Substitutions in a minibinder against an archaeal ribonuclease P protein

The target was ribonuclease P protein component 4, from Archaea.

Target sequence: MKTDPKLHALILERIGRLMGLAEENQRKNPSRAKRYVALAGRMSTRYRVRMPERFKKRICKVCSRYWIPGYNVTVRLNRRNRTVEYRCECGALRRFGYTEKKK

Starting binder sequence: DFDEEFEEAVNEFGDDIADVAREAYEKNKDKIREYLEKNGLSEPEIYLAFFDLITDIAEEYWDQ

Computed backbone of the complex, before any changes:
Amino acid sequence: MKTDPKLHALILERIGRLMGLAEENQRKNPSRAKRYVALAGRMSTRYRVRMPERFKKRICKVCSRYWIPGYNVTVRLNRRNRTVEYRCECGALRRFGYTEKKK
Amino acid sequence: DFDEEFEEAVNEFGDDIADVAREAYEKNKDKIREYLEKNGLSEPEIYLAFFDLITDIAEEYWDQ
């Protein structure tokens, strides 16, 4: 499916709304936040809209938790490998590359 | 087809939400069809409209 720019923007907006709902609910209603994260992921997959980088760093791909650094995920910088490591409460580990000029 | 796009959207949710959403859809089907046809939405846009509706229903259901 080719992405019409109008459709692409609508899908991204809906994903953003779902991620916002997940953030609002993660502390008080973790199972509900998990459902919003999963729905955002399914929306991304269905329309082949790339998940924005800012949301990729908020999603556990294993358990679908919305990541709140210091609360349910540990974030560590590995300067040797130029990666940021996210370790979820569930045990999952994600690594993202970075450049030191990017802030 | 609206019914088909609705079913695809509702299948993303759990059975308890799906049951509530299907009841609401059947109760309001004619109004929903009229609104969607008036706006000339593409199939992906129809799916997104249903997805939004079902998400609103889920929020209300979970808040109770």
């Amino acid at each position: 499916m080719k992405t019409d720019p109008k459709l692409h923007a609508l899908i991204l907006e809906r994903i953003g709304r779902l991620m916002g709902l997940a953030e609002e609910n993660q502390r008080k209603n973790p199972s509900r936040a998990k459902r919003y994260v999963a729905l955002a992921g399914r929306m991304s997959t269905r329309y082949r809209v790339r998940m924005p980088e800012r949301f990729k760093k908020r999603i556990c791909k294993v358990c679908s938790r919305y990541w709140i650094p210091g609360y349910n995920v540990t974030v560590r910088l590995n300067r040797r490998n130029r990666t940021v490591e996210y370790r979820c409460e569930c045990g999952a580990l994600r690594r993202f590359g970075y450049t030191e000029k990017k802030k | 087809d609206f019914d088909e796009e609705f079913e695809e959207a509702v299948n993303e949710f759990g059975d308890d939400i799906a049951d509530v959403a299907r009841e609401a859809y059947e109760k309001n089907k004619d109004k929903i069809r009229e609104y969607l046809e008036k706006n000339g939405l593409s199939e992906p846009e129809i799916y997104l409209a249903f997805f939004d509706l079902i998400t609103d229903i889920a929020e209300e259901y979970w808040d109770q």

All structures and binding outcomes described here came from computational prediction, and none was measured.

The first variant, Glu59Asp with Trp62Tyr, was predicted to bind more weakly than the starting design. Both substitutions put smaller side chains in the binder's third helix. Neither design had a reliable placement on the target, so contacts could not explain the difference. The starting design remained the parent, meaning the best design so far, on which the next variant was built.

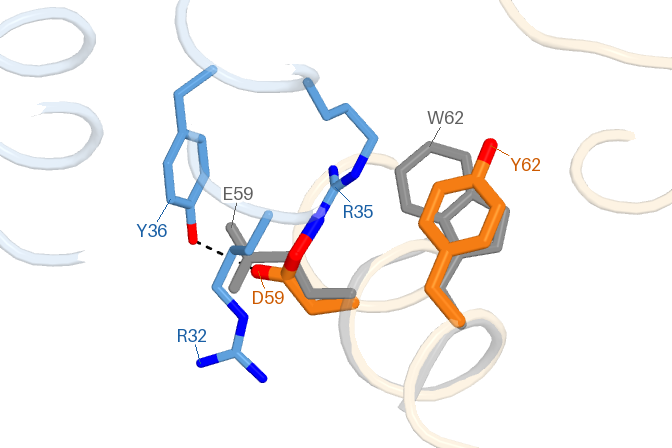
Glu59Asp and Trp62Tyr are shown near target Arg32, Arg35 and Tyr36, with the old binder laid onto the new pose, old side chains gray, new ones orange and target residues blue. Dashes in these pictures mark polar contacts in a single prediction; the discussion ignores those that don't recur across predictions.

Ala9Ile with Phe51His was predicted to be advantageous, and the binder now took up a defined position. His51, in the third helix, rested against target Leu18, Leu39 and Met43, while Ile9, in the first, made no consistent contact. Histidine offers a flat ring that is smaller and more polar than phenylalanine's, which may suit a hydrophobic patch bordered by arginines, although Ile9 could also have helped indirectly. Both substitutions were carried forward.

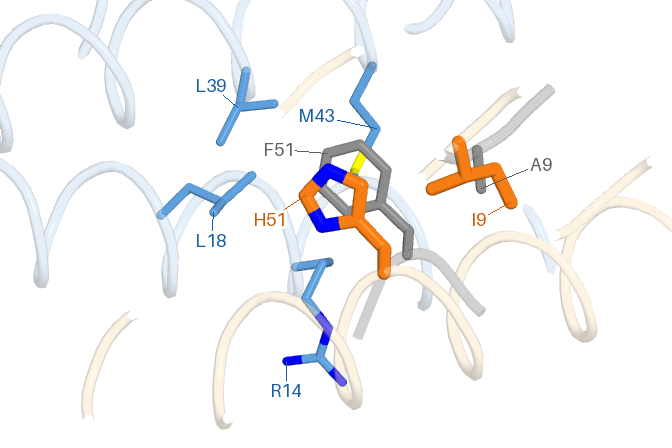
Phe51His and Ala9Ile are shown with target Arg14, Leu18, Leu39 and Met43.

Combining Glu8Val and Leu48Phe was predicted to be highly damaging. In the parent, Glu8 in the first helix formed a salt bridge with target Arg46, and Leu48 in the third nestled among target Leu10, Ile11, Arg14 and Met43. The variant could not be placed reliably. Valine cannot pair with a positive charge, and a rigid phenyl ring may have fitted poorly in leucine's space, so either could have been responsible.

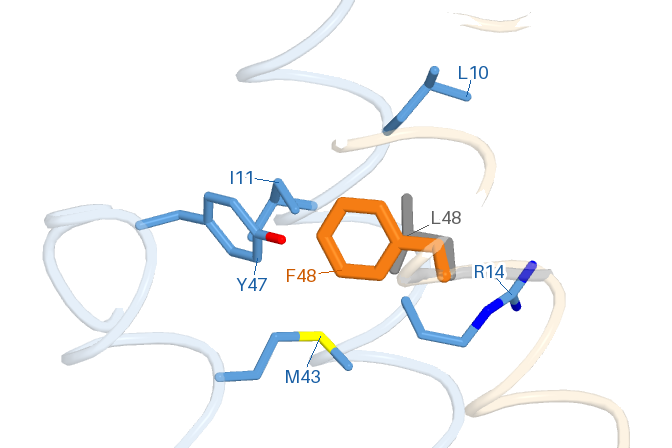
Leu48Phe is shown with target Leu10, Ile11, Arg14, Met43 and Tyr47, with the variant laid onto the parent's pose.

The variant carrying Glu12Lys and Asp63Val was predicted to bind much more weakly, and its position became uncertain. Glu12, in the first helix, had lain against target Arg42, while Asp63, at the end of the third, had paired with target Arg32. Putting a positive charge beside one arginine and removing the negative partner of another probably spoiled the electrostatic match.

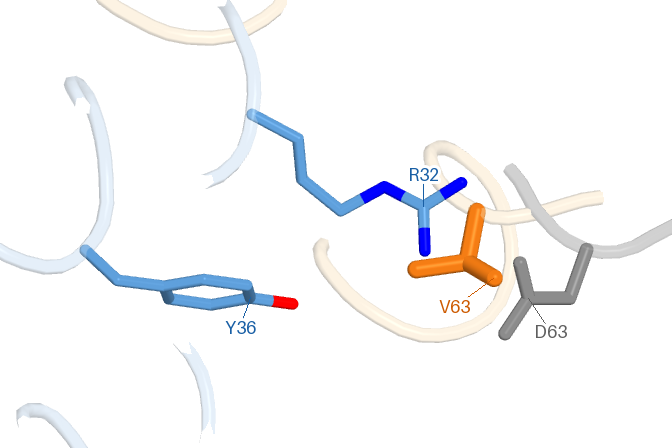
Asp63Val is shown with target Arg32 and Tyr36, with the variant laid onto the parent's pose.

Phe2Tyr with His51Phe was predicted to be very harmful, leaving no dependable binding arrangement. Phe2, at the start of the binder, had no regular target contact, whereas His51 sat on target Leu18, Leu39 and Met43. Restoring phenylalanine undid the earlier gain even with Ile9 present. This suggested that histidine mattered, though an effect of Tyr2 could not be excluded.

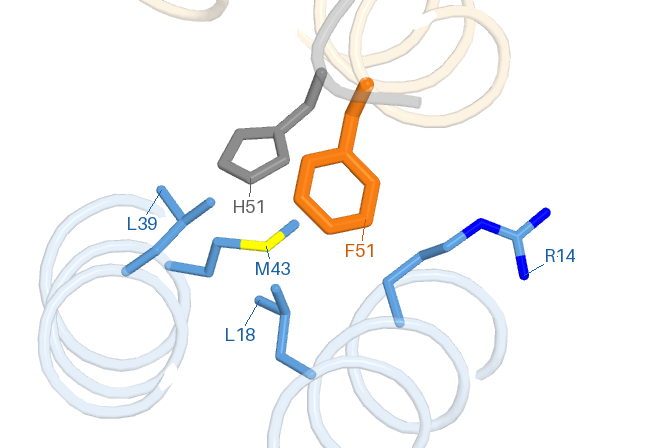
His51Phe is shown with target Arg14, Leu18, Leu39 and Met43.

Pairing Leu48Phe with Asp63Met also gave a prediction of much weaker binding, with no settled placement. Leu48's fit around target Ile11 and Met43 was again disturbed, and neutral methionine could not replace Asp63's salt bridge to target Arg32. Both positions had now featured in repeated losses, but neither had been changed alone.

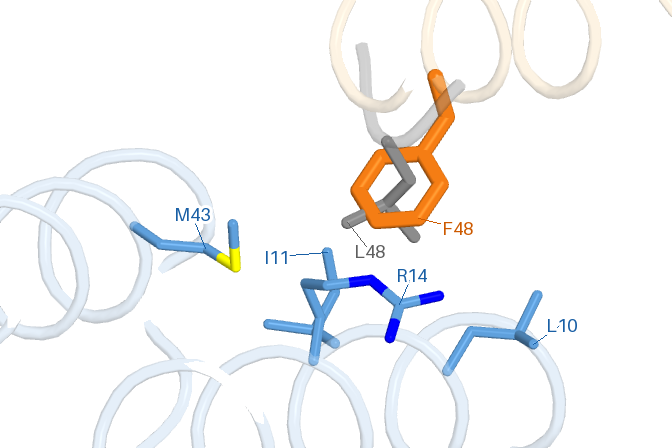
Leu48Phe is shown with target Leu10, Ile11, Arg14 and Met43, with the variant laid onto the parent's pose.

Phe13Met and Ser42Phe together were predicted to be strongly damaging. Phe13, in the first helix, had leaned on target Leu39 and made a backbone-mediated hydrogen bond to target Arg35. Ser42 lay in a binder loop without a lasting contact. The variant's position was unresolved, perhaps because flexible methionine covered Leu39 less well than a ring, or because a bulky hydrophobic residue disturbed the loop.

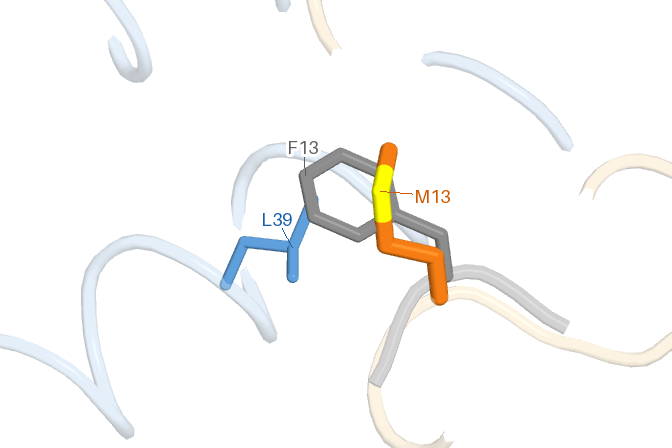
Phe13Met is shown with target Leu39, with the variant laid onto the parent's pose.

Glu12Asp with Thr55Leu was predicted to bind much more tightly. Glu12 had only rested against target Arg42, but the shorter Asp12 added a salt bridge and a backbone-mediated hydrogen bond to it. In the third helix, Thr55 had grazed target Arg17, Leu18, Leu21 and Tyr36, whereas Leu55 pressed against Tyr36. A better placed charge and a larger hydrophobic side chain plausibly outweighed the losses elsewhere: binder Asp52 and Asp56 gave up salt bridges to target Arg17, and Asp52 stopped packing against target Arg14. This variant became the parent.

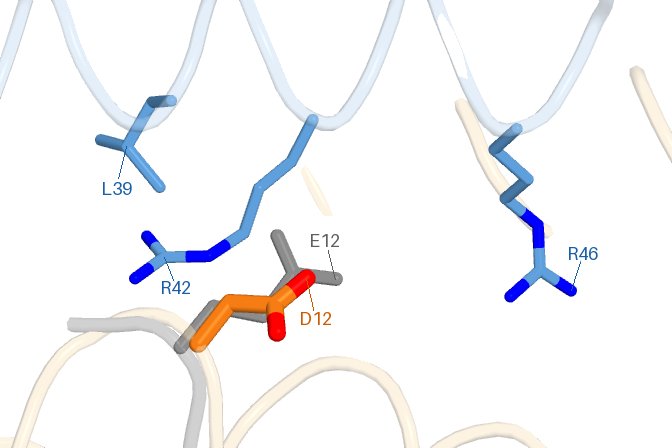
Glu12Asp is shown with target Leu39, Arg42 and Arg46.

For Leu55Met with Glu59Met, the prediction was far weaker binding and no clear placement. Both parent residues had engaged target Tyr36, Leu55 through hydrophobic contact and Glu59 through a hydrogen bond. Methionine lacks leucine's branched shape and is a poor hydrogen-bond acceptor, so both holds on the tyrosine may have loosened together.

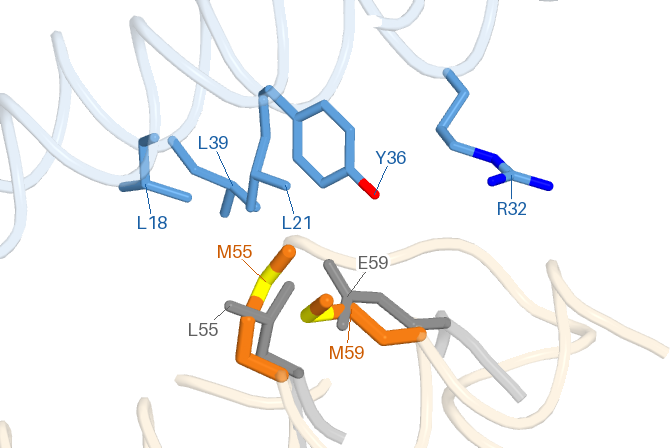
Leu55Met and Glu59Met are shown with target Leu18, Leu21, Arg32, Tyr36 and Leu39.

Tyr47Phe with Asp52Tyr, both in the binder's third helix, was predicted to be severely harmful. The binder's Tyr47 had lain against Met43, Arg46 and Tyr47 of the target, and Asp52 had formed a salt bridge with target Arg14. No reliable arrangement remained. Phenylalanine removed only a hydroxyl, so trading Asp52's charge for a bulky ring was the likelier cause, although it was not isolated.

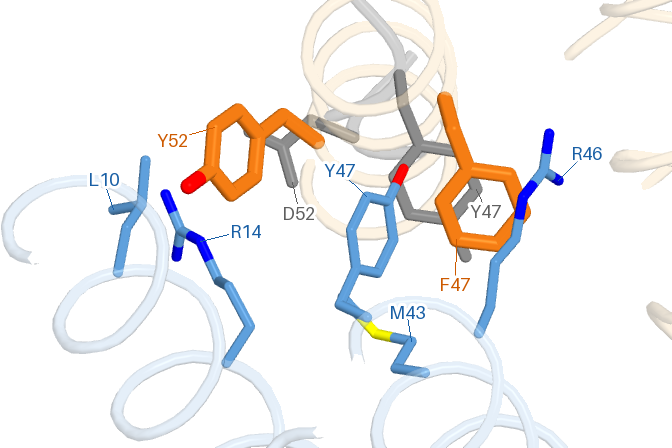
Binder Tyr47Phe and Asp52Tyr are shown with target Leu10, Arg14, Met43, Arg46 and Tyr47.

The combination of Asp12Val and Glu59Gln was predicted to be very damaging, and the binder lost its defined position. Valine could not reproduce Asp12's salt bridge to target Arg42 and tends to be less comfortable in helices than leucine or glutamate. Glutamine could in principle still hydrogen-bond to target Tyr36, as Glu59 had, which made position 12 the stronger suspect.

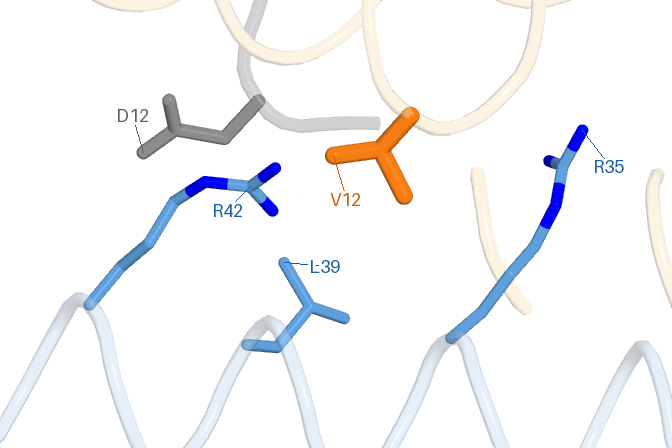
Asp12Val is shown with target Arg35, Leu39 and Arg42, with the variant laid onto the parent's pose.

With Leu55Val and Glu59Arg, the binder was predicted to bind far more weakly and could not be positioned with any certainty. Both parent side chains had met target Tyr36. Valine has less reach than leucine, and arginine brought a positive charge close to target Arg32, so poorer packing, repulsion or both may have contributed.

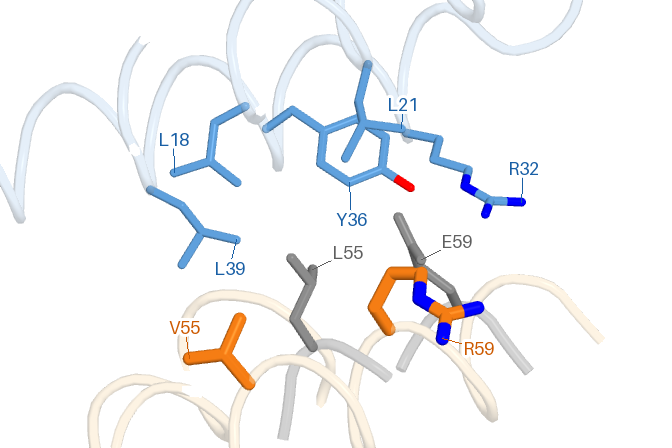
Glu59Arg and Leu55Val are shown with target Leu18, Leu21, Arg32, Tyr36 and Leu39, with the variant laid onto the parent's pose.

Phe13Leu alongside Glu43Arg was predicted to be highly harmful, with no trustworthy placement. Phe13 had covered target Leu39 and made a backbone-mediated bond to target Arg35, and leucine, like methionine before it, lacked its broad aromatic face. Glu43, at the start of the third helix, had paired with target Arg46, so reversing its charge probably turned attraction into repulsion.

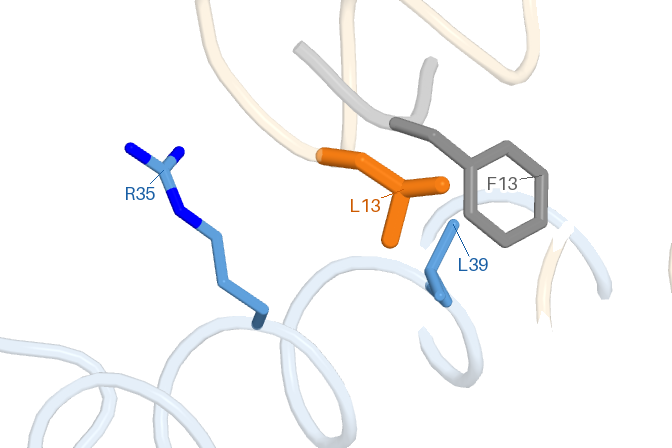
Phe13Leu is shown with target Arg35 and Leu39.

Tyr47Gly with Glu60Lys was predicted to be strongly advantageous. The binder's Tyr47 had rested on target Met43, Arg46 and Tyr47, whereas Gly47 only brushed the target's tyrosine. Position 60, in the same helix, had no consistent contact before or after.

The main change was around target Arg46, which lost its salt bridges to binder Glu5 and Glu43. It gained one to Asp12, along with a contact from Ile9 and a backbone-mediated hydrogen bond with Glu8. Binder Leu55 also left target Tyr36. Removing the large ring may have let the first helix settle more closely around Arg46, though Lys60 could have contributed indirectly. Both substitutions passed into the new parent.

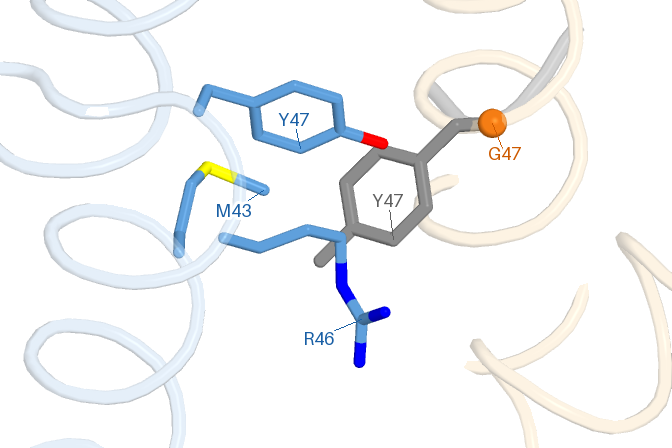
Binder Tyr47Gly is shown with target Met43, Arg46 and Tyr47.

Asn11Asp with Glu59Gln was predicted to be tolerated, with essentially no change in binding. Position 11, in the first helix, made no regular contact in either form. Gln59 lay against target Tyr36 in place of Glu59's hydrogen bond, and binder Leu48 lost its contact with target Tyr47. The charge at 59 therefore seemed dispensable here, which supported blaming Asp12Val for the earlier loss. The parent was kept.

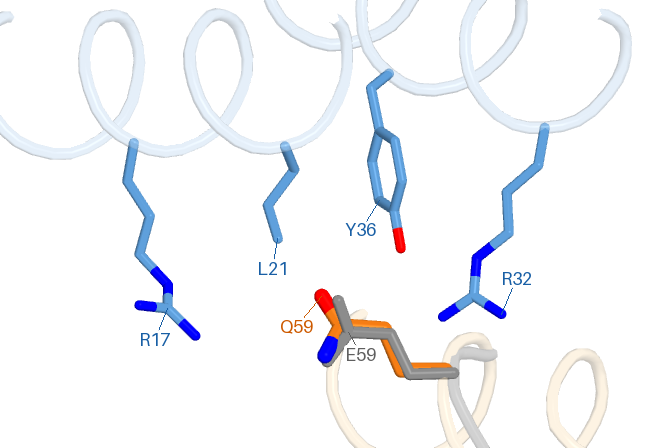
Glu59Gln is shown with target Arg17, Leu21, Arg32 and Tyr36.

Asp56Pro with Glu59Gln was predicted to be harmless, though no better than the parent. This time Gln59 preserved the hydrogen bond to target Tyr36, and binder Asp12 and Trp62 gained backbone-mediated bonds to target Arg42 and Arg32, respectively. Neither residue at 56 touched the target consistently. Proline usually strains a helix, and the contacts did not explain why it was accepted. Neither substitution was carried forward.

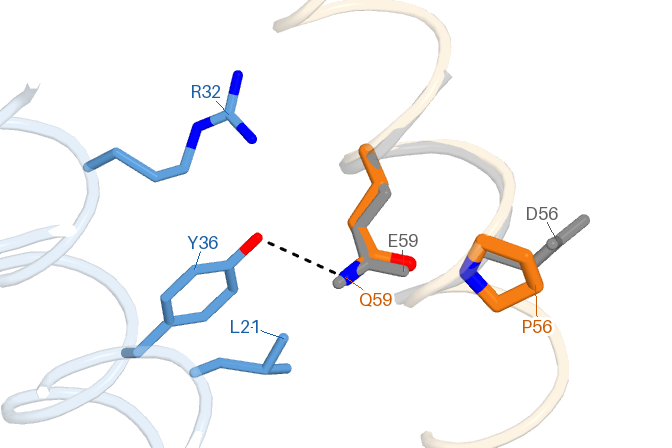
Glu59Gln and Asp56Pro are shown with target Leu21, Arg32 and Tyr36.

Ile9Val with Asp12Leu was predicted to bind much more weakly, without a dependable placement. In the parent, Ile9 lay against target Arg46, while Asp12 paired with that arginine and rested on target Arg42. Valine shortened one contact and leucine removed the charge. Lysine, valine and leucine at 12 had now all accompanied large losses, suggesting that this site needed an acid.

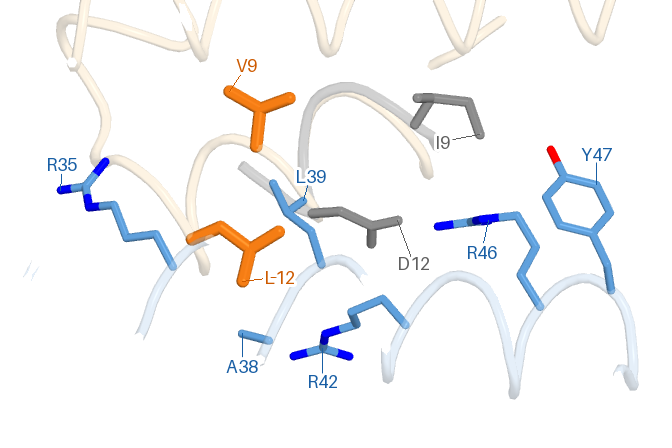
Asp12Leu and Ile9Val are shown with target Arg35, Ala38, Leu39, Arg42, Arg46 and Tyr47, with the variant laid onto the parent's pose.

Glu59Trp with Asp63Gln was predicted to be very damaging, although the binder kept a defined position. Trp59 lay against target Tyr36 without the former hydrogen bond, and Gln63 only skimmed target Arg32, where Asp63 had made a salt bridge. A new backbone-mediated bond between binder Trp62 and Arg32 did not compensate. Since Gln59 had given up the same hydrogen bond harmlessly, the lost charge at 63 or tryptophan's bulk was the more likely cause.

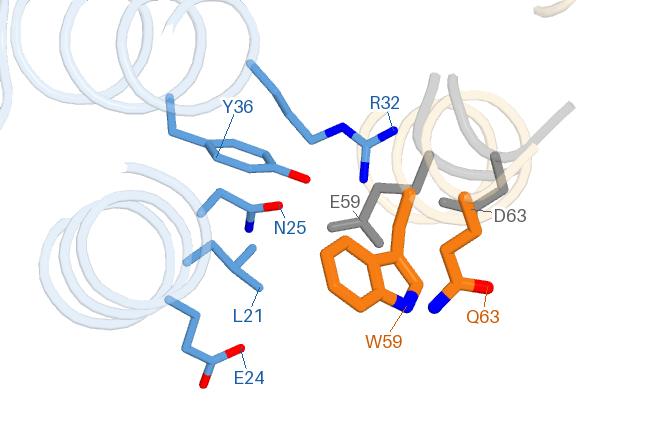
Glu59Trp and Asp63Gln are shown with target Leu21, Glu24, Asn25, Arg32 and Tyr36.

Glu5Tyr with Trp62Phe was predicted to be severely harmful and left the binder's position uncertain. Glu5, in the first helix, had only lightly touched target Tyr47, but Trp62 had spread across target Arg32, Arg35 and Tyr36. Tryptophan's large ring system suits arginine and aromatic neighbors, and phenylalanine probably covered them less fully, though the loss of Glu5's charge may also have mattered.

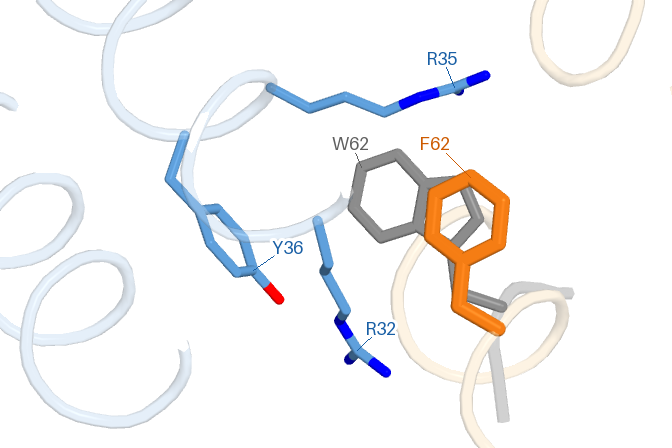
Trp62Phe is shown with target Arg32, Arg35 and Tyr36, with the variant laid onto the parent's pose.

The best design overall carried Ala9Ile, Glu12Asp, Tyr47Gly, Phe51His, Thr55Leu and Glu60Lys. It was predicted to bind far more tightly than the starting design, and its interface was modelled with confidence.

Final binder sequence: DFDEEFEEIVNDFGDDIADVAREAYEKNKDKIREYLEKNGLSEPEIGLAFHDLILDIAEKYWDQ

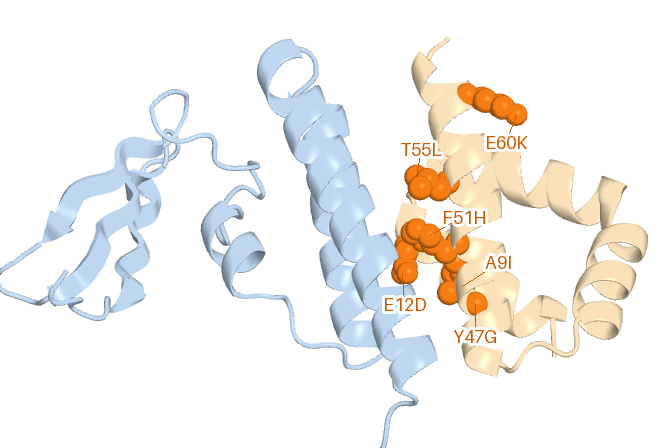
The whole final complex is shown with the target pale blue, the binder pale orange and the side chains that differ from the start as orange spheres.

The predictions favored a binder that covered the hydrophobic parts of this target's helices and met the surrounding arginines with acids. Binder Asp12 paired with target Arg46 and rested on Arg42, Asp16 paired with Arg35, Asp52 with Arg14, and Asp63 with Arg32. Binder Glu8 added a backbone-mediated hydrogen bond to Arg46. The case for an acid was strongest at 12 and 63, where every neutral or positive replacement accompanied a large predicted loss.

Among the packing positions, the predictions favored isoleucine at 9 against target Arg46, phenylalanine at 13 on Leu39, and proline at 44 against Leu7 and Tyr47. They also favored leucine at 48 among target Ile11, Met43 and Tyr47, histidine at 51 on Met43, leucine at 55 on Leu18, and tryptophan at 62 across Arg32, Arg35 and Tyr36. Binder position 47 did best with glycine, and 59 accepted glutamate or glutamine facing target Tyr36.

The changes to avoid, by these predictions, were removing or reversing the charges paired with arginines, putting phenylalanine at 48 or 51, and replacing the rings at 13 and 62 with smaller side chains. Because substitutions always came in pairs, each single-position preference remained an inference, and those at 16 and 44 rested on modelled contacts alone.